Target, a bacterial DUF488 family protein: MRRPPGIRVKRAEDPPAADDGIRFLVDRNWPRHLRQEAISVDGWLRDLAPSAALWRRFKDRPDRWGEFLTRYFAELDAKRRLWWPLAQAARKERVTLLYSTRDPLHNCAVALRQYLFAKLSSPGFLYRNSAKN

Starting design, a 90-residue minibinder: MSLPKELLKIFEKSAENNKFEFDKDALKKWIKENKGKINEDNQALYLGLIYAYAAEEEKEDLGLTPEEKEEYDKEIIEDLKEYLEMIKEE

A model of the two together, with the target as the first chain:
């Protein structure tokens, strides 16, 4: 009874905390400076990271963050079978999304958390017996 | 779709018995043996197992009576059955 549910975002290089819960790397590429044994992850969400074309277009462009989110969320809309169980897990345990890029405010983990939080806040979207509507 | 038999068996065992069972050791063993082989075809099933793991952790934390655990398990199993249908349509 020690790990409240929800979604945390954390730099992959930071030490694991006892209350990180289930830990996922959100990145298209494994960071070269981190061997897989050097970070503790439960999974690597490569296919939920932004497409290469989208990331190339918007990396290092925090002035375009809103446009990035719009396009990235459109990509995520097509990947419900990947993010649905992740959102459901976050209702029951802490999920920690790890990023390895430089900007702590404008990265894939922050964007994915925002998307998942919106889905978790939608009534009934996540249940087969919808309470929504 | 090309789903690993080990992961699918974990899901199907829970669905067939109408009892939530999650073999955490089997999942960890599979991850250790196959982490370089996780791909688009098996990632969805893997995330479904992560949901099942999270559900078991929550059930343990809630201090439920045996009757409440049975009801909780039925809800999770219905979710898993629906999820299996969702990923099979792909």
């Amino acid at each position: 009874m020690r790990r409240p549910p929800g979604i945390r975002v954390k730099r992959a290089e930071d030490p694991p905390a006892a209350d990180d819960g289930i830990r996922f790397l959100v990145d298209r590429n494994w960071p070269r400076h981190l061997r897989q044994e050097a970070i503790s992850v439960d999974g690597w969400l490569r296919d939920l990271a932004p497409s290469a074309a989208l990331w190339r277009r918007f990396k290092d462009r925090p002035d375009r963050w809103g446009e990035f989110l719009t396009r990235y969320f459109a990509e995520l809309d097509a990947k419900r079978r990947l993010w649905w169980p992740l959102a459901q897990a976050a209702r029951k345990e802490r999920v920690t999304l790890l990023y390895s890029t430089r900007d702590p405010l404008h990265n894939c983990a922050v964007a994915l958390r925002q998307y998942l939080f919106a889905k978790l806040s939608s009534p009934g979207f996540l249940y087969r017996n919808s309470a929504k509507n | 779709m090309s789903l690993p038999k080990e992961l699918l068996k974990i899901f199907e065992k829970s669905a067939e018995n109408n009892k939530f069972e999650f073999d955490k050791d089997a999942l960890k063993k599979w991850i250790k043996e196959n982490k370089g082989k996780i791909n688009e075809d098996n990632q969805a099933l893997y995330l479904g197992l992560i949901y099942a793991y999270a559900a078991e952790e929550e059930k343990e934390d809630l201090g439920l009576t045996p009757e409440e655990k049975e009801e909780y398990d039925k809800e999770i199993i219905e979710d898993l059955k629906e999820y299996l249908e969702m990923i099979k349509e792909e």

The site on the target combined a hydrophobic patch (I22, F24, L45, L82, W84, P85 and A89) with charged residues, among them D42, D47, R80, R81, K92, E93 and R128. The binder faced it with helices 3 and 4. All structures and effects described here were computed, not measured. Each trial mutated the incumbent, the best design up to that point, and was judged against it.

Trial 1 made E40P in a binder loop, where the glutamate only grazed the target's D47 and R81. With E40P, the binder's predicted hold on the target was essentially unchanged. Proline still brushed D47, and the position seemed to contribute little. The starting design remained the incumbent.

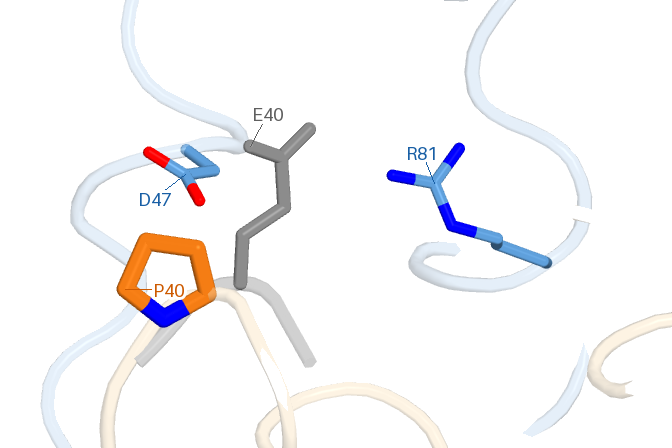
E40P near the target's D47 and R81, with the old side chain gray, the new one orange and target residues blue. Each close-up shows one of several predicted models, with close polar atoms joined by dashes; the text counts only contacts that most of the models share.

Trial 2 made E58D in helix 3, where the glutamate lay along the target's K92 and formed a salt bridge with it. In the E58D variant, predicted recognition was far poorer, and no reliable pose emerged. Aspartate keeps the charge but is one methylene shorter, so reach probably mattered, as might its weaker preference for helices.

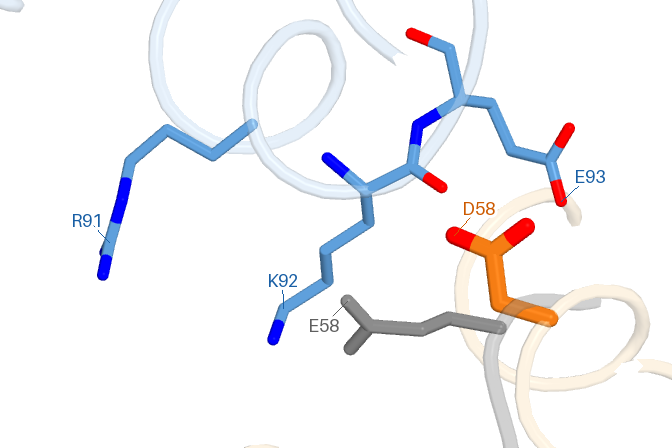
E58D, laid onto the incumbent's pose, with the target's R91, K92 and E93.

Trial 3 paired A55F in helix 3 with E78Q in helix 4. The alanine rested against the target's K92, and the glutamate against its R128. With these made, the binder was expected to bind far worse, and it could not be placed with confidence. A phenyl ring may have crowded K92, although the two effects could not be separated.

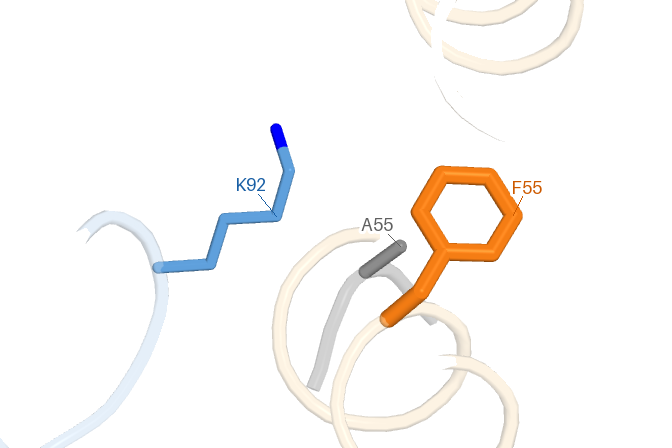
A55F, laid onto the incumbent's pose, with the target's K92.

Trial 4 combined N18G, at a loop position with no lasting target contact, and E57S in helix 3, where the glutamate pressed against the target's E93. The predicted hold tightened, and this variant became the incumbent. S57 formed a hydrogen bond with E93, while G18 stayed out of the interface. Replacing repulsion between two acids with a hydrogen bond was the likeliest explanation, though neither mutation was tested alone.

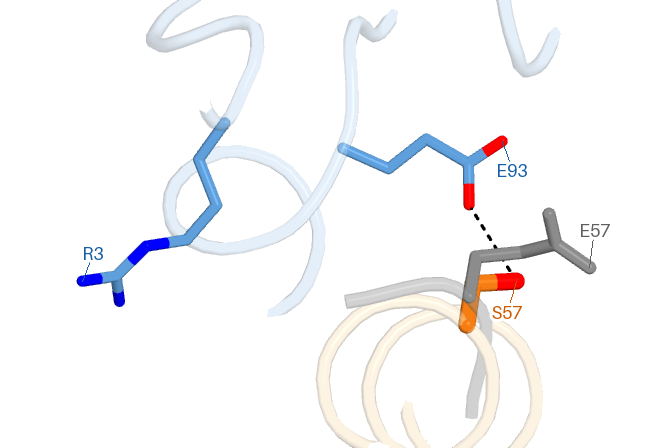
E57S with the target's R3 and E93.

Trial 5 made K74L and Y83I in helix 4. K74 had no regular partner, whereas Y83 lay against the target's R81, W84 and P85 and hydrogen-bonded to the R81 backbone. Modelled recognition was far poorer. I83 reached only W84, and the binder's Y46, L47 and I50 each lost a contact, despite new ones from the loop before helix 3. Isoleucine may have filled the ring's space badly, but K74L could also have contributed.

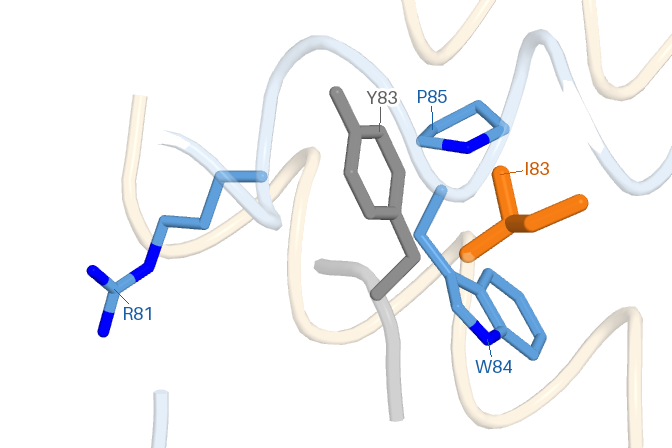
Y83I with the target's R81, W84 and P85.

Trial 6 made A55G alone, removing the methyl group that met the target's K92. The binder was predicted to bind far worse, with no dependable pose. Glycine gives up that contact and tends to destabilize helices, and either could account for the loss.

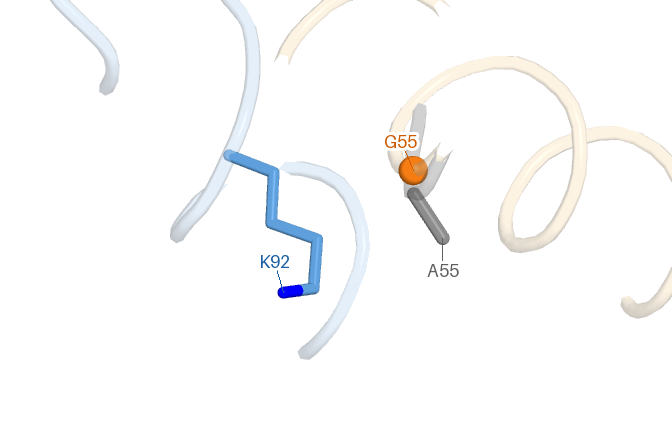
A55G with the target's K92.

Trial 7 joined A55V, again beside the target's K92, with E90R at the binder's C-terminus, where the glutamate leaned on the target's R81. The predicted hold loosened greatly, and the complex had no trustworthy arrangement. Branched valine may have fitted the alanine's place poorly, and the new arginine may have been repelled by R81.

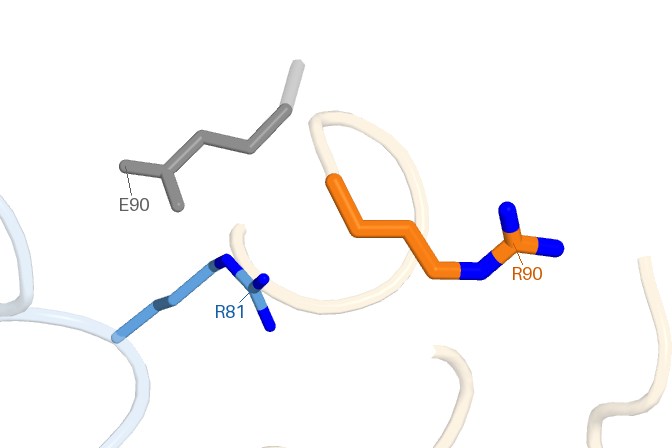
E90R, laid onto the incumbent's pose, with the target's R81.

Trial 8 made E75L and E90S. In the incumbent, E75 of helix 4 formed a salt bridge with the target's R128, and E90 contacted its R81. Predicted recognition was poorer. L75 found no consistent partner, and S90 hardly reached R81. Both mutations took an acid away from a target arginine, which plausibly cost electrostatic attraction.

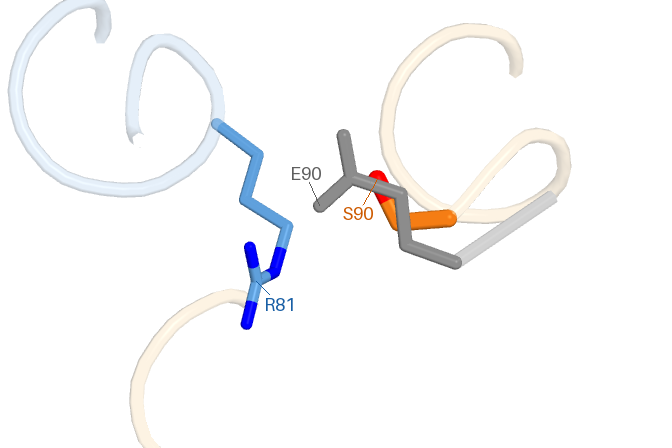
E90S with the target's R81.

Trial 9 made Y83F, deleting the hydroxyl of the tyrosine that contacted the target's R81, W84 and P85 and hydrogen-bonded to the R81 backbone. The binder was expected to bind better, and the variant became the incumbent. F83 settled against P85, while the binder's K35 and I38 engaged the target's loop from V41 to G43. The hydrogen bond was thus dispensable. Taken with trial 5, this suggested that the flat ring was the useful part, and that losing the hydroxyl let the binder seat differently.

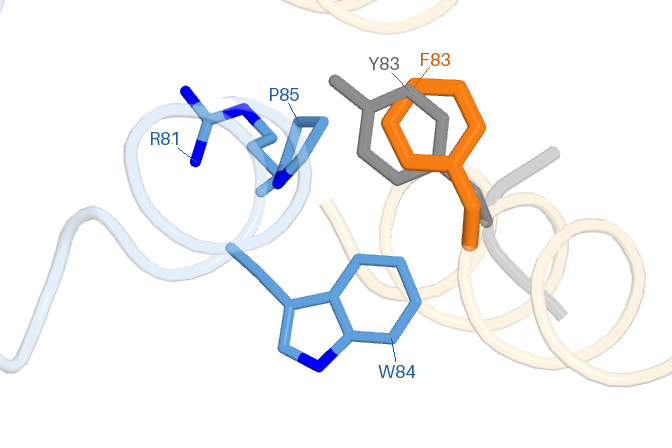
Y83F with the target's R81, W84 and P85.

Trial 10 made P4E in helix 1, away from the target. The modelled hold was about the same, and the incumbent stayed. E4 also found no partner, as expected of a remote position, and only minor contacts shifted elsewhere.

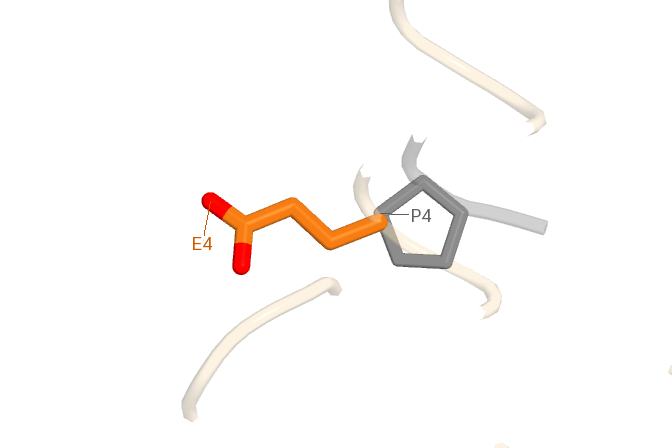
P4E, with no target residue close enough to be drawn.

Trial 11 made E82F in helix 4, where the glutamate now formed a salt bridge with the target's R80 and lay against its W84. Predicted recognition was far poorer, leaving the pose uncertain. A ring beside tryptophan can be favorable, but here the lost charge pair or the added bulk apparently outweighed any benefit.

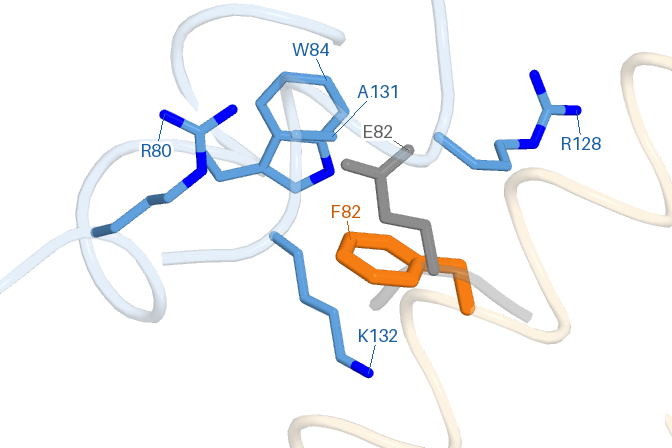
E82F with the target's R80, W84, R128, A131 and K132.

Trial 12 combined K35R and E78K. The loop residue K35 hydrogen-bonded to the backbone of the target's V41 and touched its D42, while E78 rested on its R128. The binder was expected to bind about equally well, and the incumbent was kept. R35 made a salt bridge with D42, K78 lost contact, and the binder's D79 traded its salt bridge with the target's R128 for a hydrogen bond to Y127. Gains and losses may have cancelled.

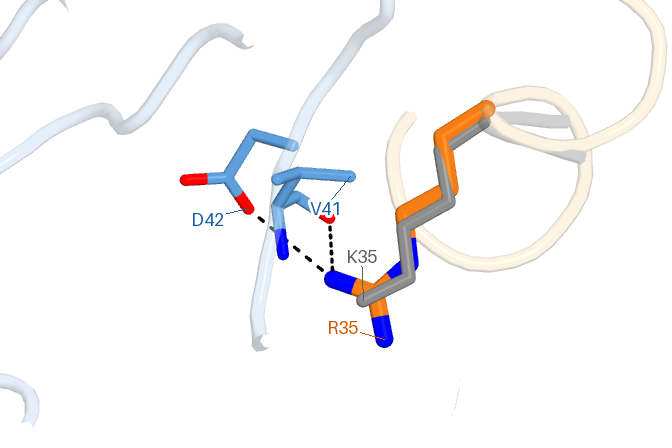
K35R with the target's V41 and D42.

Trial 13 made E75M, at a glutamate that by now only skimmed the target's R128. The predicted hold loosened sharply. M75 made no lasting contact, the binder's E78 and D79 let go of R128, and its Q43 lost a hydrogen bond to the target's D47. The acid may have helped position helix 4, but its faint contact did not explain so large an effect.

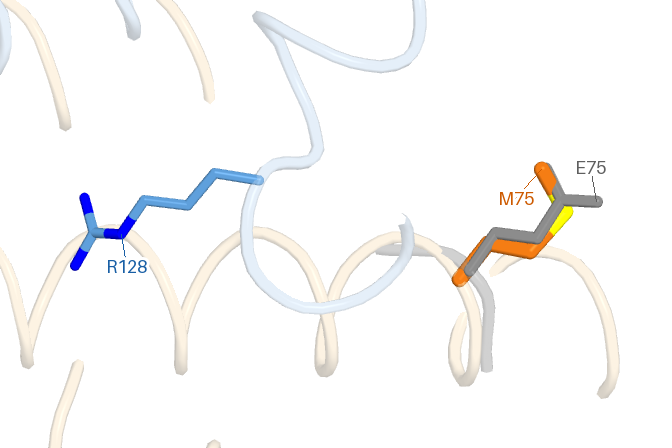
E75M with the target's R128.

Trial 14 made A55D and E78T, changing residues that touched the target's K92 and R128, respectively. Computed recognition was far poorer, and no credible pose was found. Even a charge complementary to K92 did not help in this pairing. Since position 78 had accepted lysine in trial 12, suspicion fell on position 55, which seemed to need a small, helix-favoring side chain.

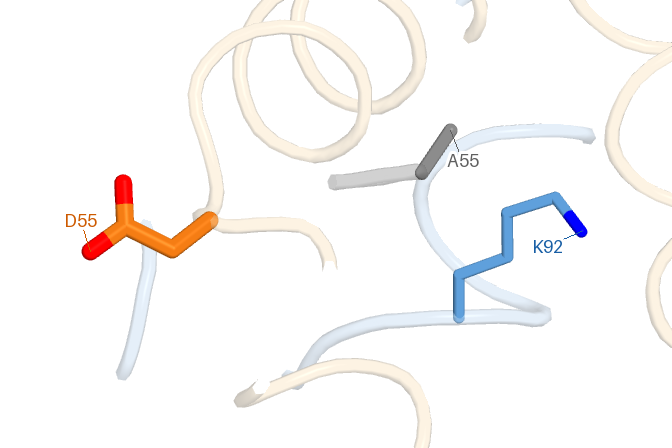
A55D, laid onto the incumbent's pose, with the target's K92.

Trial 15 made M86E in helix 4, where the methionine nestled against the target's R80, R81 and W84. The binder was predicted to bind far worse. E86 kept only a glancing contact with R81, and the binder's E78 lost touch with the target's R128. Despite the nearby arginines, this spot probably called for a nonpolar chain to cover their aliphatic stems and the tryptophan ring.

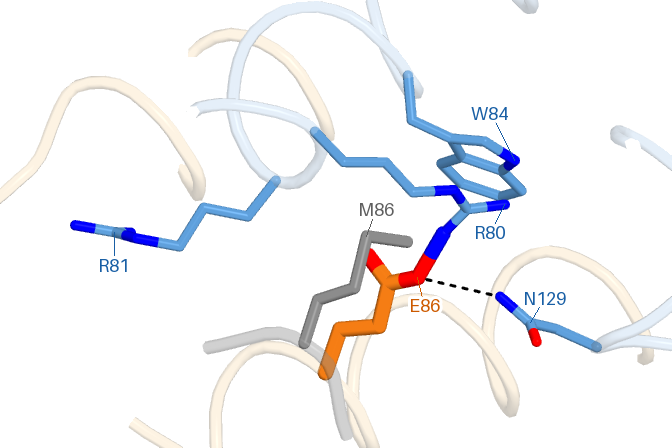
M86E with the target's R80, R81, W84 and N129.

Trial 16 made Y46R in helix 3, where the tyrosine hydrogen-bonded to the backbone of the target's D42. The modelled hold became much looser. R46 found no stable partner and the pose shifted, gaining some contacts but breaking others made by the binder's K35, I38 and Q43. The rigid tyrosine had probably anchored this edge in a way flexible arginine could not.

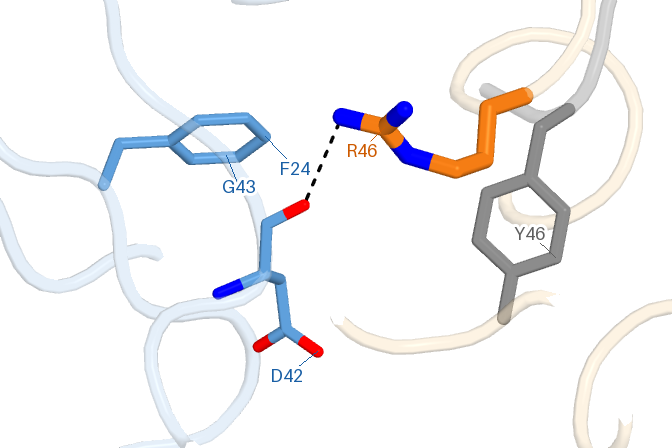
Y46R, with the old binder laid onto the new pose, beside the target's F24, D42 and G43.

Trial 17 made E75Q and E90T, replacing the acids that brushed the target's R128 and leaned on its R81, respectively. Predicted recognition was far poorer. Q75 just reached the target's K132 and T90 still met R81, but the binder's K35, I38 and Q43 lost contacts. Glutamine preserves glutamate's shape, so the missing charge may have mattered, though E90T confounded the comparison.

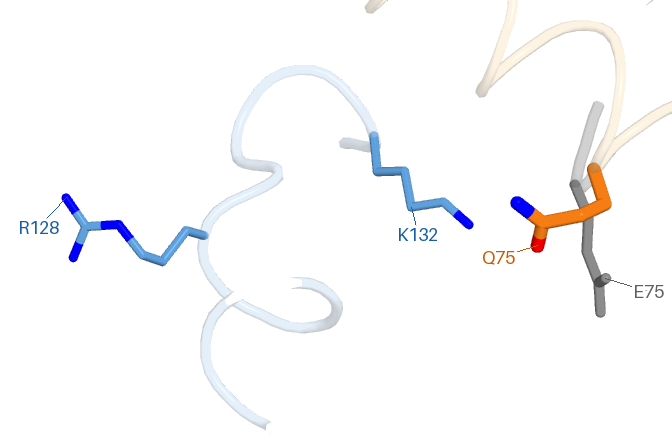
E75Q with the target's R128 and K132.

Trial 18 made A44L and G48R in helix 3. The alanine sat against the target's R81, and the glycine lightly touched its P85. The binder was expected to bind far worse, and its placement became unreliable. Either larger side chain could have kept the helix from lying close to the target.

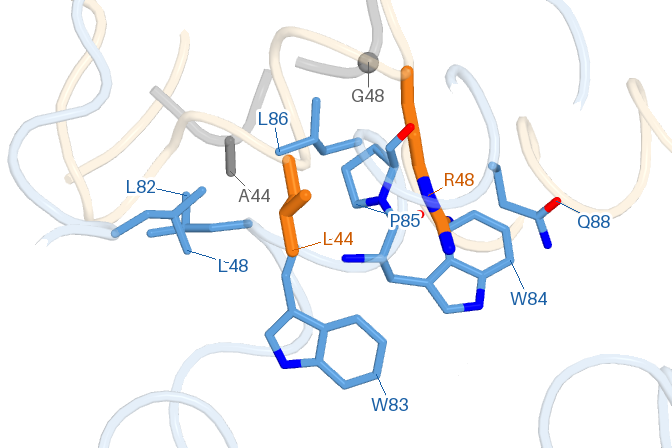
A44L and G48R, laid onto the incumbent's pose, with the target's L48, L82, W83, W84, P85, L86 and Q88.

The best design was the one from trial 9, carrying N18G, E57S and Y83F. It was predicted to bind far better than the starting design, with a confidently modelled interface.

Final design: MSLPKELLKIFEKSAENGKFEFDKDALKKWIKENKGKINEDNQALYLGLIYAYAAESEKEDLGLTPEEKEEYDKEIIEDLKEFLEMIKEE

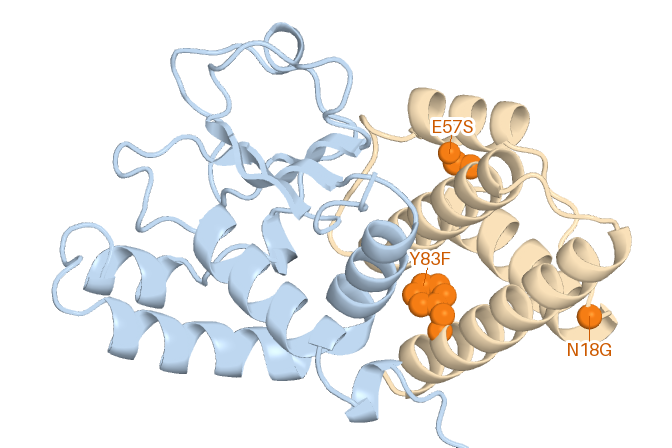
The final complex, with the target pale blue, the binder pale orange and side chains that differ from the start as orange spheres.

Against this target, the predictions favored a closely fitted helix 3. The binder's L47 and I50, never mutated, covered the hydrophobic patch around the target's F24, and Y46 held the edge at the target's D42. Alanine suited position 55, and small residues appeared to suit 44 and 48, although those two were only changed together. The target's K92 was best met by a full-length glutamate at 58, and its E93 apparently by a small, neutral hydrogen-bond partner at 57.

On helix 4, the predictions favored phenylalanine at 83 against the target's P85, methionine at 86 against its W84, and glutamates at 82 and 75 near its R80 and R128. Binder positions 4 and 40 tolerated the changes tried, as did 35 and 78 together. They argued against shortening E58, altering A55, replacing Y46 with arginine, neutralizing E75 or E82, and putting a charge at 86 simply because the target offered the opposite charge nearby.